Nanobody design against a DUF971 protein from Paraburkholderia

A tyrosine on a surface loop is the most distinctive residue of this site on the DUF971 domain-containing protein from Paraburkholderia. Around it lie nonpolar side chains and several arginines. The binder is a nanobody, numbered sequentially along its chain. All structures and changes in binding described here are computed, and none has been checked by experiment.

Target: MNTPLEVRNAPDALSLVWPSGETQRFAHADLRRACPCAACRSARLGGNTLEIAEAIRVREIAPMGYGVQLVFSDGHDRGIFPWRWFEQFDARR

Starting nanobody: QVQLQESGGGLVQAGGSLRLSCAASGNIDDDYPTGWYRQAPGKEREFVAAILWEDYTYYADSVKGRFTISRDNAKNTVYLQMNSLKPEDTAVYYCASDPGEYWGQGTQVTVSS

Folding the sequences together gives this model.
């Protein structure tokens, strides 16, 4: 399994540095909108657009061994983002 | 709320097998990640295996090919099949569901040489 060398939480983005030297950046709001937890997936499948403030931030990052739990400033703490999720994410944002 | 109960631990000789169970009570979504972690005396708790939505599975490198995580939704139970056990697998094994919020009490696994 490919695991990043570093995960950085900056005010405007979460950044991952991979063993290849490749760096990814994710706006905090994009992560919150894409949260893979059951409630968030259900809302998206139902056609509901979540209203996420652009000022939202990742407050906590907890290692899970296979990815990270992200805790957001709106109190949302259900999101587990596997390393595979980040590798598969389209960087077009 | 959710309560988790581990079972299936015990004493086994190296090369042997055990199956751990993590039974959940309460309302657990099939899509919620469930993980197994272990802690040996004097060491930090470490990741062992996880099963995620759509039954994606992840394993620590130290257990790949020997351990298999699976889920029985009818019983609200996640299993860890542990084969080819080694003395270094000796630890208290914990299951966790709903990240960081719900943990079982742990089950001891002891592998003798």
């Amino acid at each position: 399994m490919n695991t990043p060398l570093e995960v950085r939480n900056a005010p405007d983005a979460l950044s991952l540095v991979w063993p290849s030297g490749e760096t990814q950046r994710f706006a905090h709001a994009d992560l919150r909108r894409a949260c893979p937890c059951a409630a968030c997936r259900s809302a998206r499948l139902g056609g509901n657009t979540l209203e996420i403030a652009e000022a939202i931030r990742v407050r906590e990052i907890a290692p899970m061994g296979y990815g990270v739990q992200l805790v957001f400033s709106d109190g949302h703490d259900r999101g587990i983002f596997p390393w595979r999720w980040f590798e598969q994410f389209d960087a077009r944002r | 709320q959710v309560q988790l109960q581990e079972s299936g631990g015990g004493l086994v000789q190296a090369g042997g097998s055990l199956r751990l169970s993590c039974a959940a009570s309460g309302n657990i979504d099939d899509d919620y990640p469930t993980g197994w972690y272990r802690q040996a005396p004097g060491k930090e708790r470490e990741f062992v295996a996880a099963i995620l939505w759509e039954d994606y599975t992840y394993y620590a490198d130290s257990v790949k090919g020997r351990f298999t995580i699976s889920r029985d939704n009818a019983k609200n139970t996640v299993y860890l099949q542990m084969n080819s056990l080694k003395p270094e697998d000796t630890a208290v094994y914990y299951c966790a569901s709903d990240p960081g919020e719900y943990w079982g009490q742990g089950t001891q696994v002891t592998v003798s040489s």

Initially, the binder's F47, A50, L52 and Y58 surround that tyrosine, target Y66. Binder D31 forms a salt bridge with target R41, while binder D98 and E101 pair with target R78. Each variant is compared with the reference, the best design so far.

1. W53Y/Y58H/P99F is predicted to diminish binding sharply. In the reference, binder W53 touches target P36, R41 and P82, binder Y58 meets target Y66, P82 and R84, and binder P99 meets target Q69, R78 and I80. Two aromatics shrink and a proline becomes bulky, but the variant cannot be placed reliably, so its contacts are unknown.

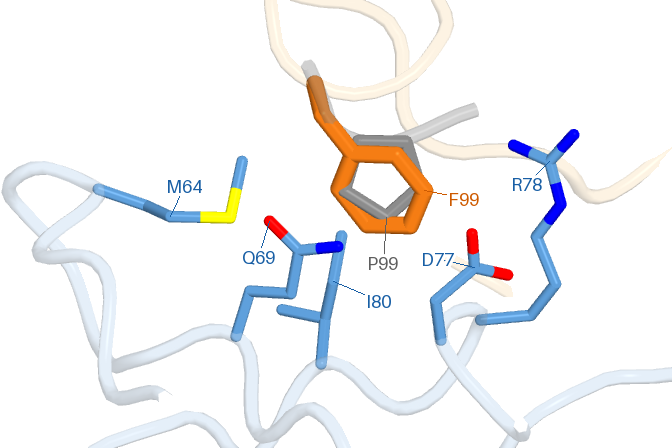
P99F near target Q69, R78 and I80, with the old side chain gray, the new one orange and target residues blue. Throughout, dashed lines are the polar contacts of just the one model drawn; the text goes by what most predictions agree on, which may be fewer bonds.

2. With W53F/P99L, computed binding goes far down. The replacements shrink a CDR2 ring and remove proline's backbone constraint from CDR3. Either might unsettle a contact loop, though no dependable pose shows how.

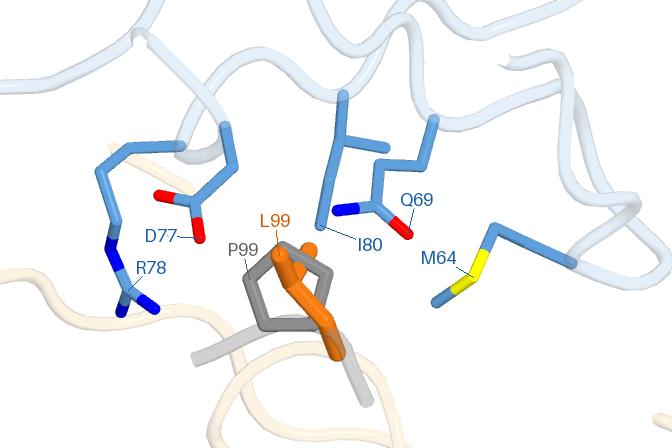
P99L beside target Q69, R78 and I80.

3. P33D/W53F is predicted to be severely damaging. Binder P33, in CDR1, rests against target I80, and aspartate brings charge to that nonpolar contact. The pose is uncertain, leaving the two effects unresolved.

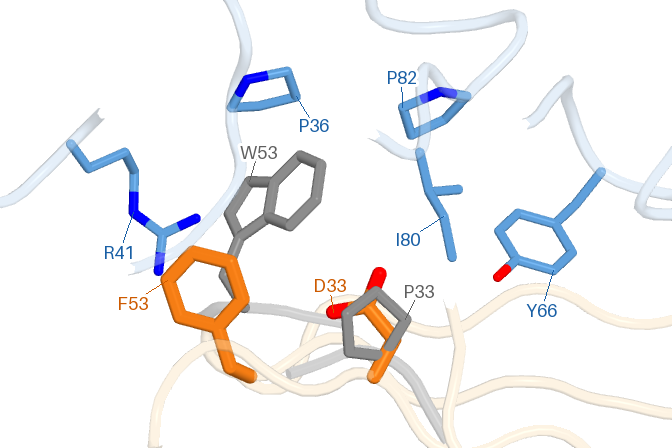
P33D/W53F laid onto the reference pose, near target P36, R41 and I80.

4. A50G/Y58F/D98G makes the modelled interaction much weaker. It removes a methyl group and a hydroxyl from residues touching target Y66, plus a carboxylate paired with target R78. Any of these losses could matter, and no reliable complex emerges.

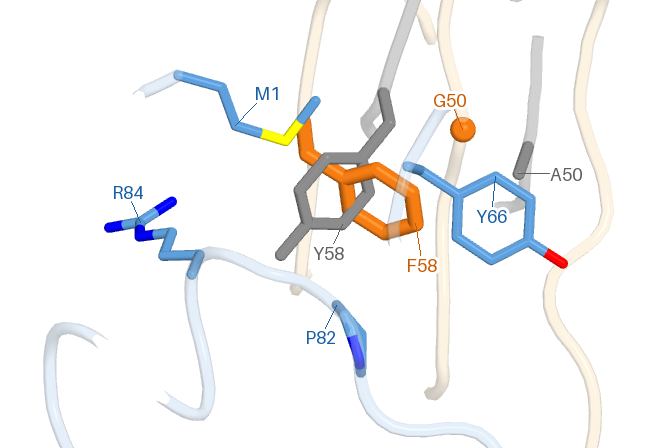
A50G/Y58F near target Y66, P82 and R84.

5. Y58H/Y102H is predicted to be deleterious, and its placement is unclear. Binder Y102 has no lasting target contact, so suspicion falls on position 58, where histidine offers target Y66 and P82 a smaller, more polar ring.

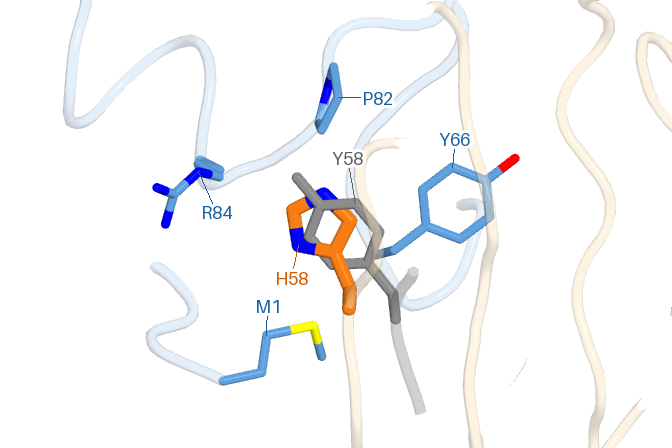
Y58H beside target Y66, P82 and R84.

6. Computed binding goes down with Y32V/L52R. Binder Y32 makes no persistent contact, whereas L52 lies against target Y66 and P82. Arginine plausibly suits that nonpolar patch poorly, although the model settles on no pose.

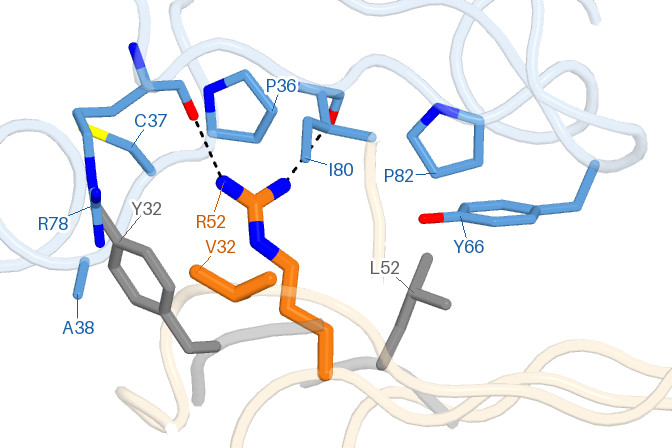
Y32V/L52R near target A38, Y66 and P82.

7. L52F/W53E is predicted to be strongly deleterious. It adds bulk beside target Y66 and replaces the ring touching target P36 and P82 with an acid. Pairing with target R41 is conceivable, but no trustworthy pose supports it.

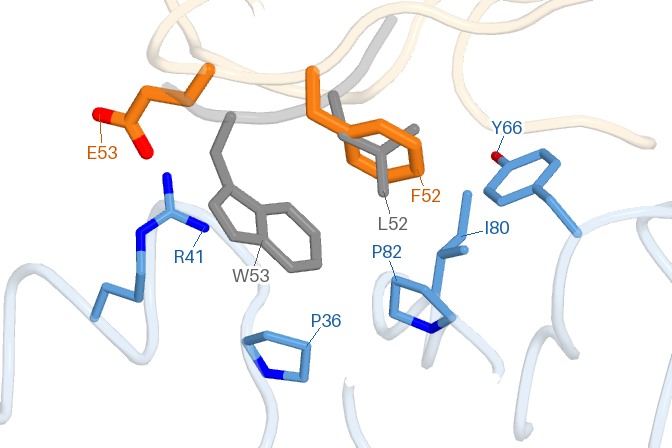
L52F/W53E superimposed on the reference pose, near target P36, R41, Y66 and P82.

8. For D31K/L52G, the modelled interaction gets weaker. Lysine reverses the charge that paired with target R41, and glycine removes the side chain touching target Y66 and P82. Both are plausible costs, though the binding geometry is uncertain. The starting design remains the reference.

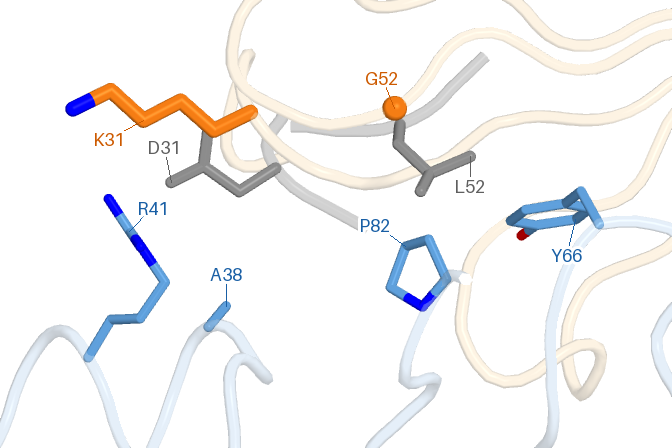
D31K/L52G near target R41, Y66 and P82.

9. D30S/G100L is predicted to boost binding and becomes the reference. Binder position 30 has no stable contact before or after. In CDR3, L100 reaches target M64, which glycine did not, and framework D61 gains a hydrogen bond to the backbone of target M1. Leucine against methionine is a sensible hydrophobic match, though its contribution is not isolated.

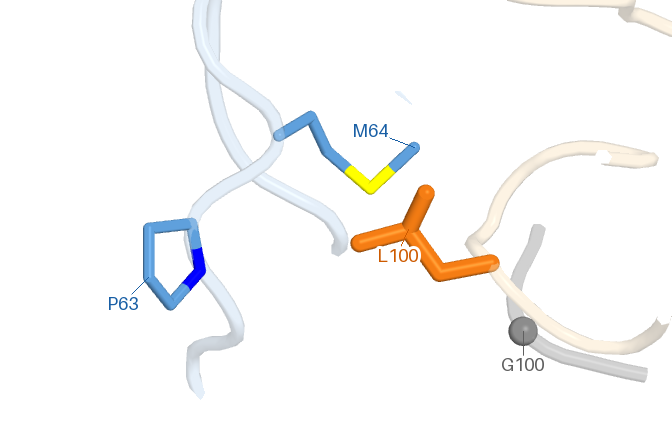
G100L beside target P63 and M64.

10. With P33D/W53F/P99L, computed binding goes up substantially, and all three are carried forward. Binder D33 still touches target I80. Binder W53 had come to contact target P36, C37, A38 and I80, whereas F53 keeps only A38. Binder L99 retains target Q69, R78 and I80 but releases M64. Binder D61 gains contact with target M1, and binder E101 loses its salt bridge to target R78. These contacts do not explain the gain. The same replacements fared badly in pairs in variants 2 and 3, so their effect apparently depends on the full combination or on D30S/G100L.

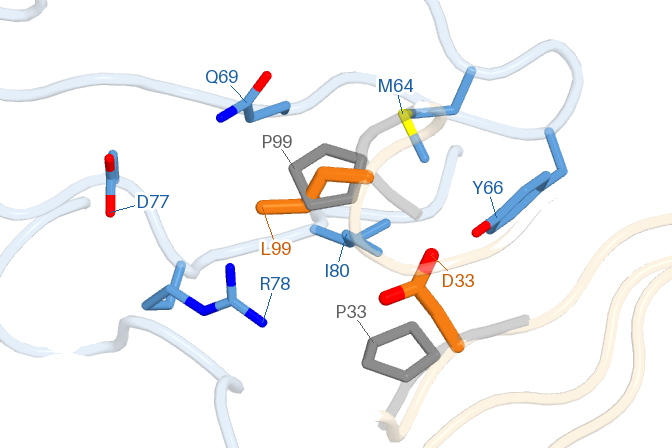
P33D/P99L near target Q69, R78 and I80.

11. L100G/E101R is predicted to be neutral and is not adopted. Binder position 100 loses target M64, and position 101, previously without a stable contact, brings positive charge near target R78. Either both changes matter little or they offset each other, which cautions against crediting L100 alone for variant 9.

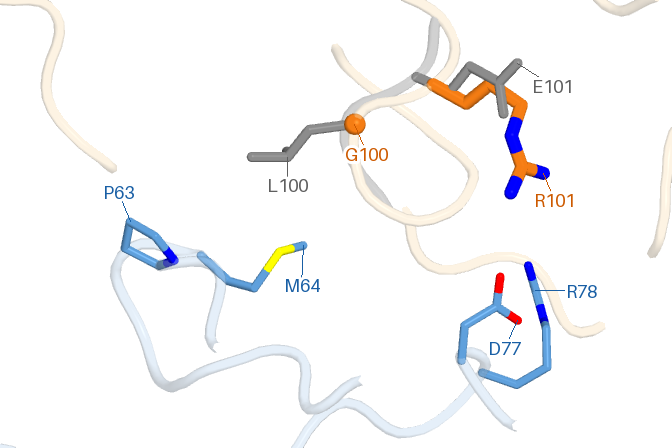
L100G/E101R near target M64, D77 and R78.

12. E54L/E101K is predicted to be advantageous, giving a new reference. In CDR2, binder E54 had formed a salt bridge with target R41, and L54 keeps the contact without the charge. Binder K101 sits near the like-charged target R78, and binder D61 loses some contact with target M1. Leucine may suit arginine's aliphatic stem, but the contacts offer no clear explanation.

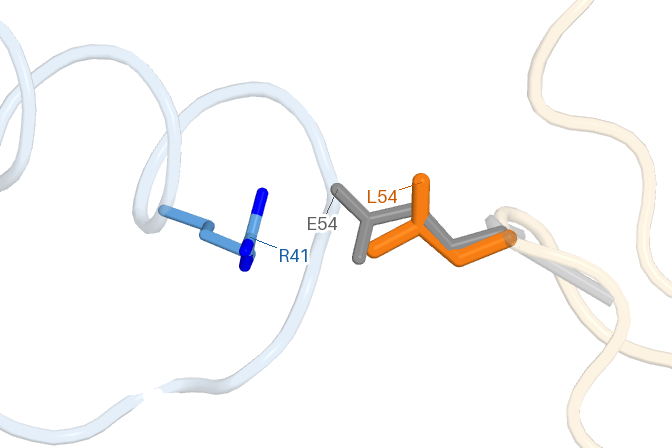
E54L beside target R41.

13. D33E/L54R/L99Q is predicted to diminish binding greatly. Binder E33 still touches target I80. Binder Q99 keeps leucine's partners and adds hydrogen bonds to target R78 and the backbone of target D77. Binder R54, however, puts positive charge against target R41. That repulsion, or the cost of burying polar glutamine, may outweigh the new bonds.

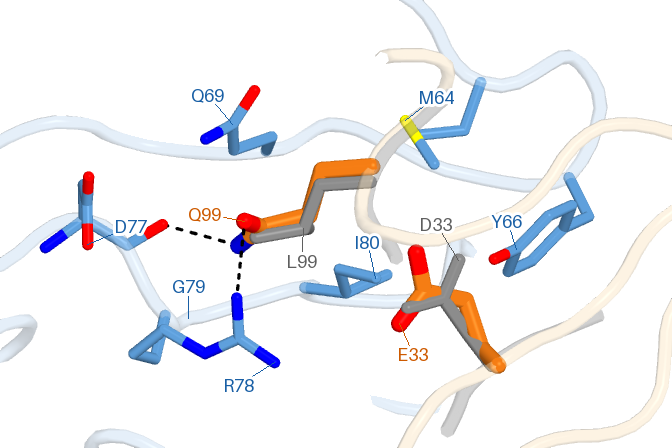
D33E/L99Q near target D77, R78 and I80.

14. D33P/F53W restores two starting residues, and the modelled interaction gets far weaker. Binder P33 keeps target I80. In the current reference, binder F53 touches target P36, C37, A38 and R41, while W53 trades P36 and R41 for I80. New contacts from binder Y32 to target R78 and binder D61 to target M1 evidently do not compensate. This supports D33 and F53 as a pair without separating them.

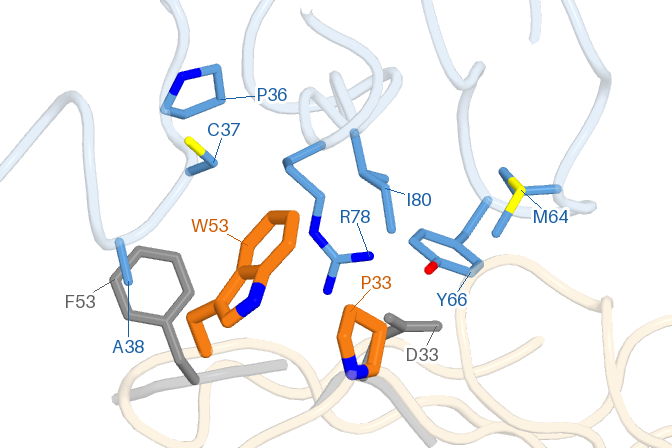
D33P/F53W near target P36, C37, A38 and I80.

15. Computed binding goes down steeply with A50L/Y58I, and no credible pose remains. Both binder positions touch target Y66. Leucine may crowd the space alanine occupied, while isoleucine lacks the flat ring that also reached target P82 and R84.

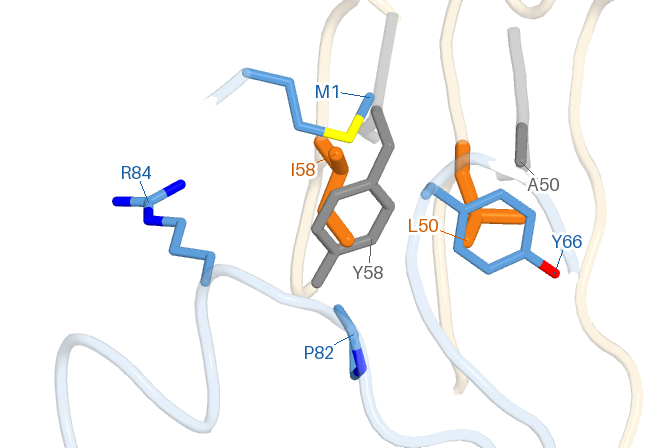
A50L/Y58I near target Y66, P82 and R84.

16. F53M/Y58D/Y59F is predicted to be highly damaging. Binder M53 loses target P36, and position 59 only grazes target M1 either way. Binder D58 keeps target Y66 and forms a salt bridge with R84 but loses P82. Binder Y56 picks up target P82 and R84, hydrogen bonding to the latter. These new contacts seem a poor exchange for the rings at 53 and 58.

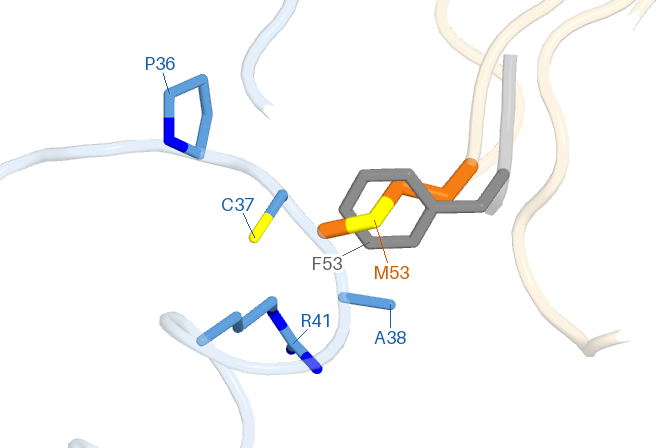
F53M beside target P36, C37, A38 and R41.

The best design is variant 12, carrying D30S/P33D/W53F/E54L/P99L/G100L/E101K. Its interface is modelled with confidence, and its predicted binding is far stronger than that of the start.

Final nanobody: QVQLQESGGGLVQAGGSLRLSCAASGNIDSDYDTGWYRQAPGKEREFVAAILFLDYTYYADSVKGRFTISRDNAKNTVYLQMNSLKPEDTAVYYCASDLLKYWGQGTQVTVSS

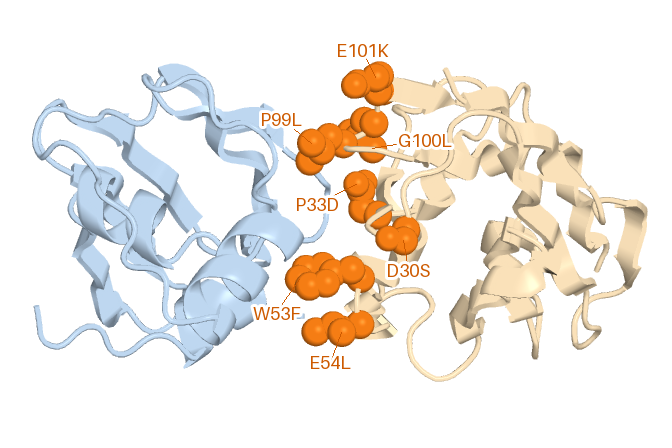
The final complex, with the target pale blue, the binder pale orange and side chains that differ from the start as orange spheres.

The predictions favor surrounding target Y66 with binder F47, a small A50, an aliphatic L52 and an aromatic Y58. Every variant altering 50, 52 or 58 lowers computed binding, though none changes just one residue. Binder Y37 and D61 supply hydrogen bonds to the backbone of target M64 and M1, and binder D98 supplies an acid for target R78.

Elsewhere they favor a combination: binder F53 against target P36, C37, A38 and R41, D33 beside target I80, and leucines at 54 and 99 against target R41 and R78. Binder L100 reaches target M64 but may be dispensable, and positive charge at 101 appears tolerated. The predictions argue against variants that put a like charge against target R41 or trade nonpolar side chains at 52, 58 or 99 for polar ones, even where hydrogen bonds or salt bridges are gained.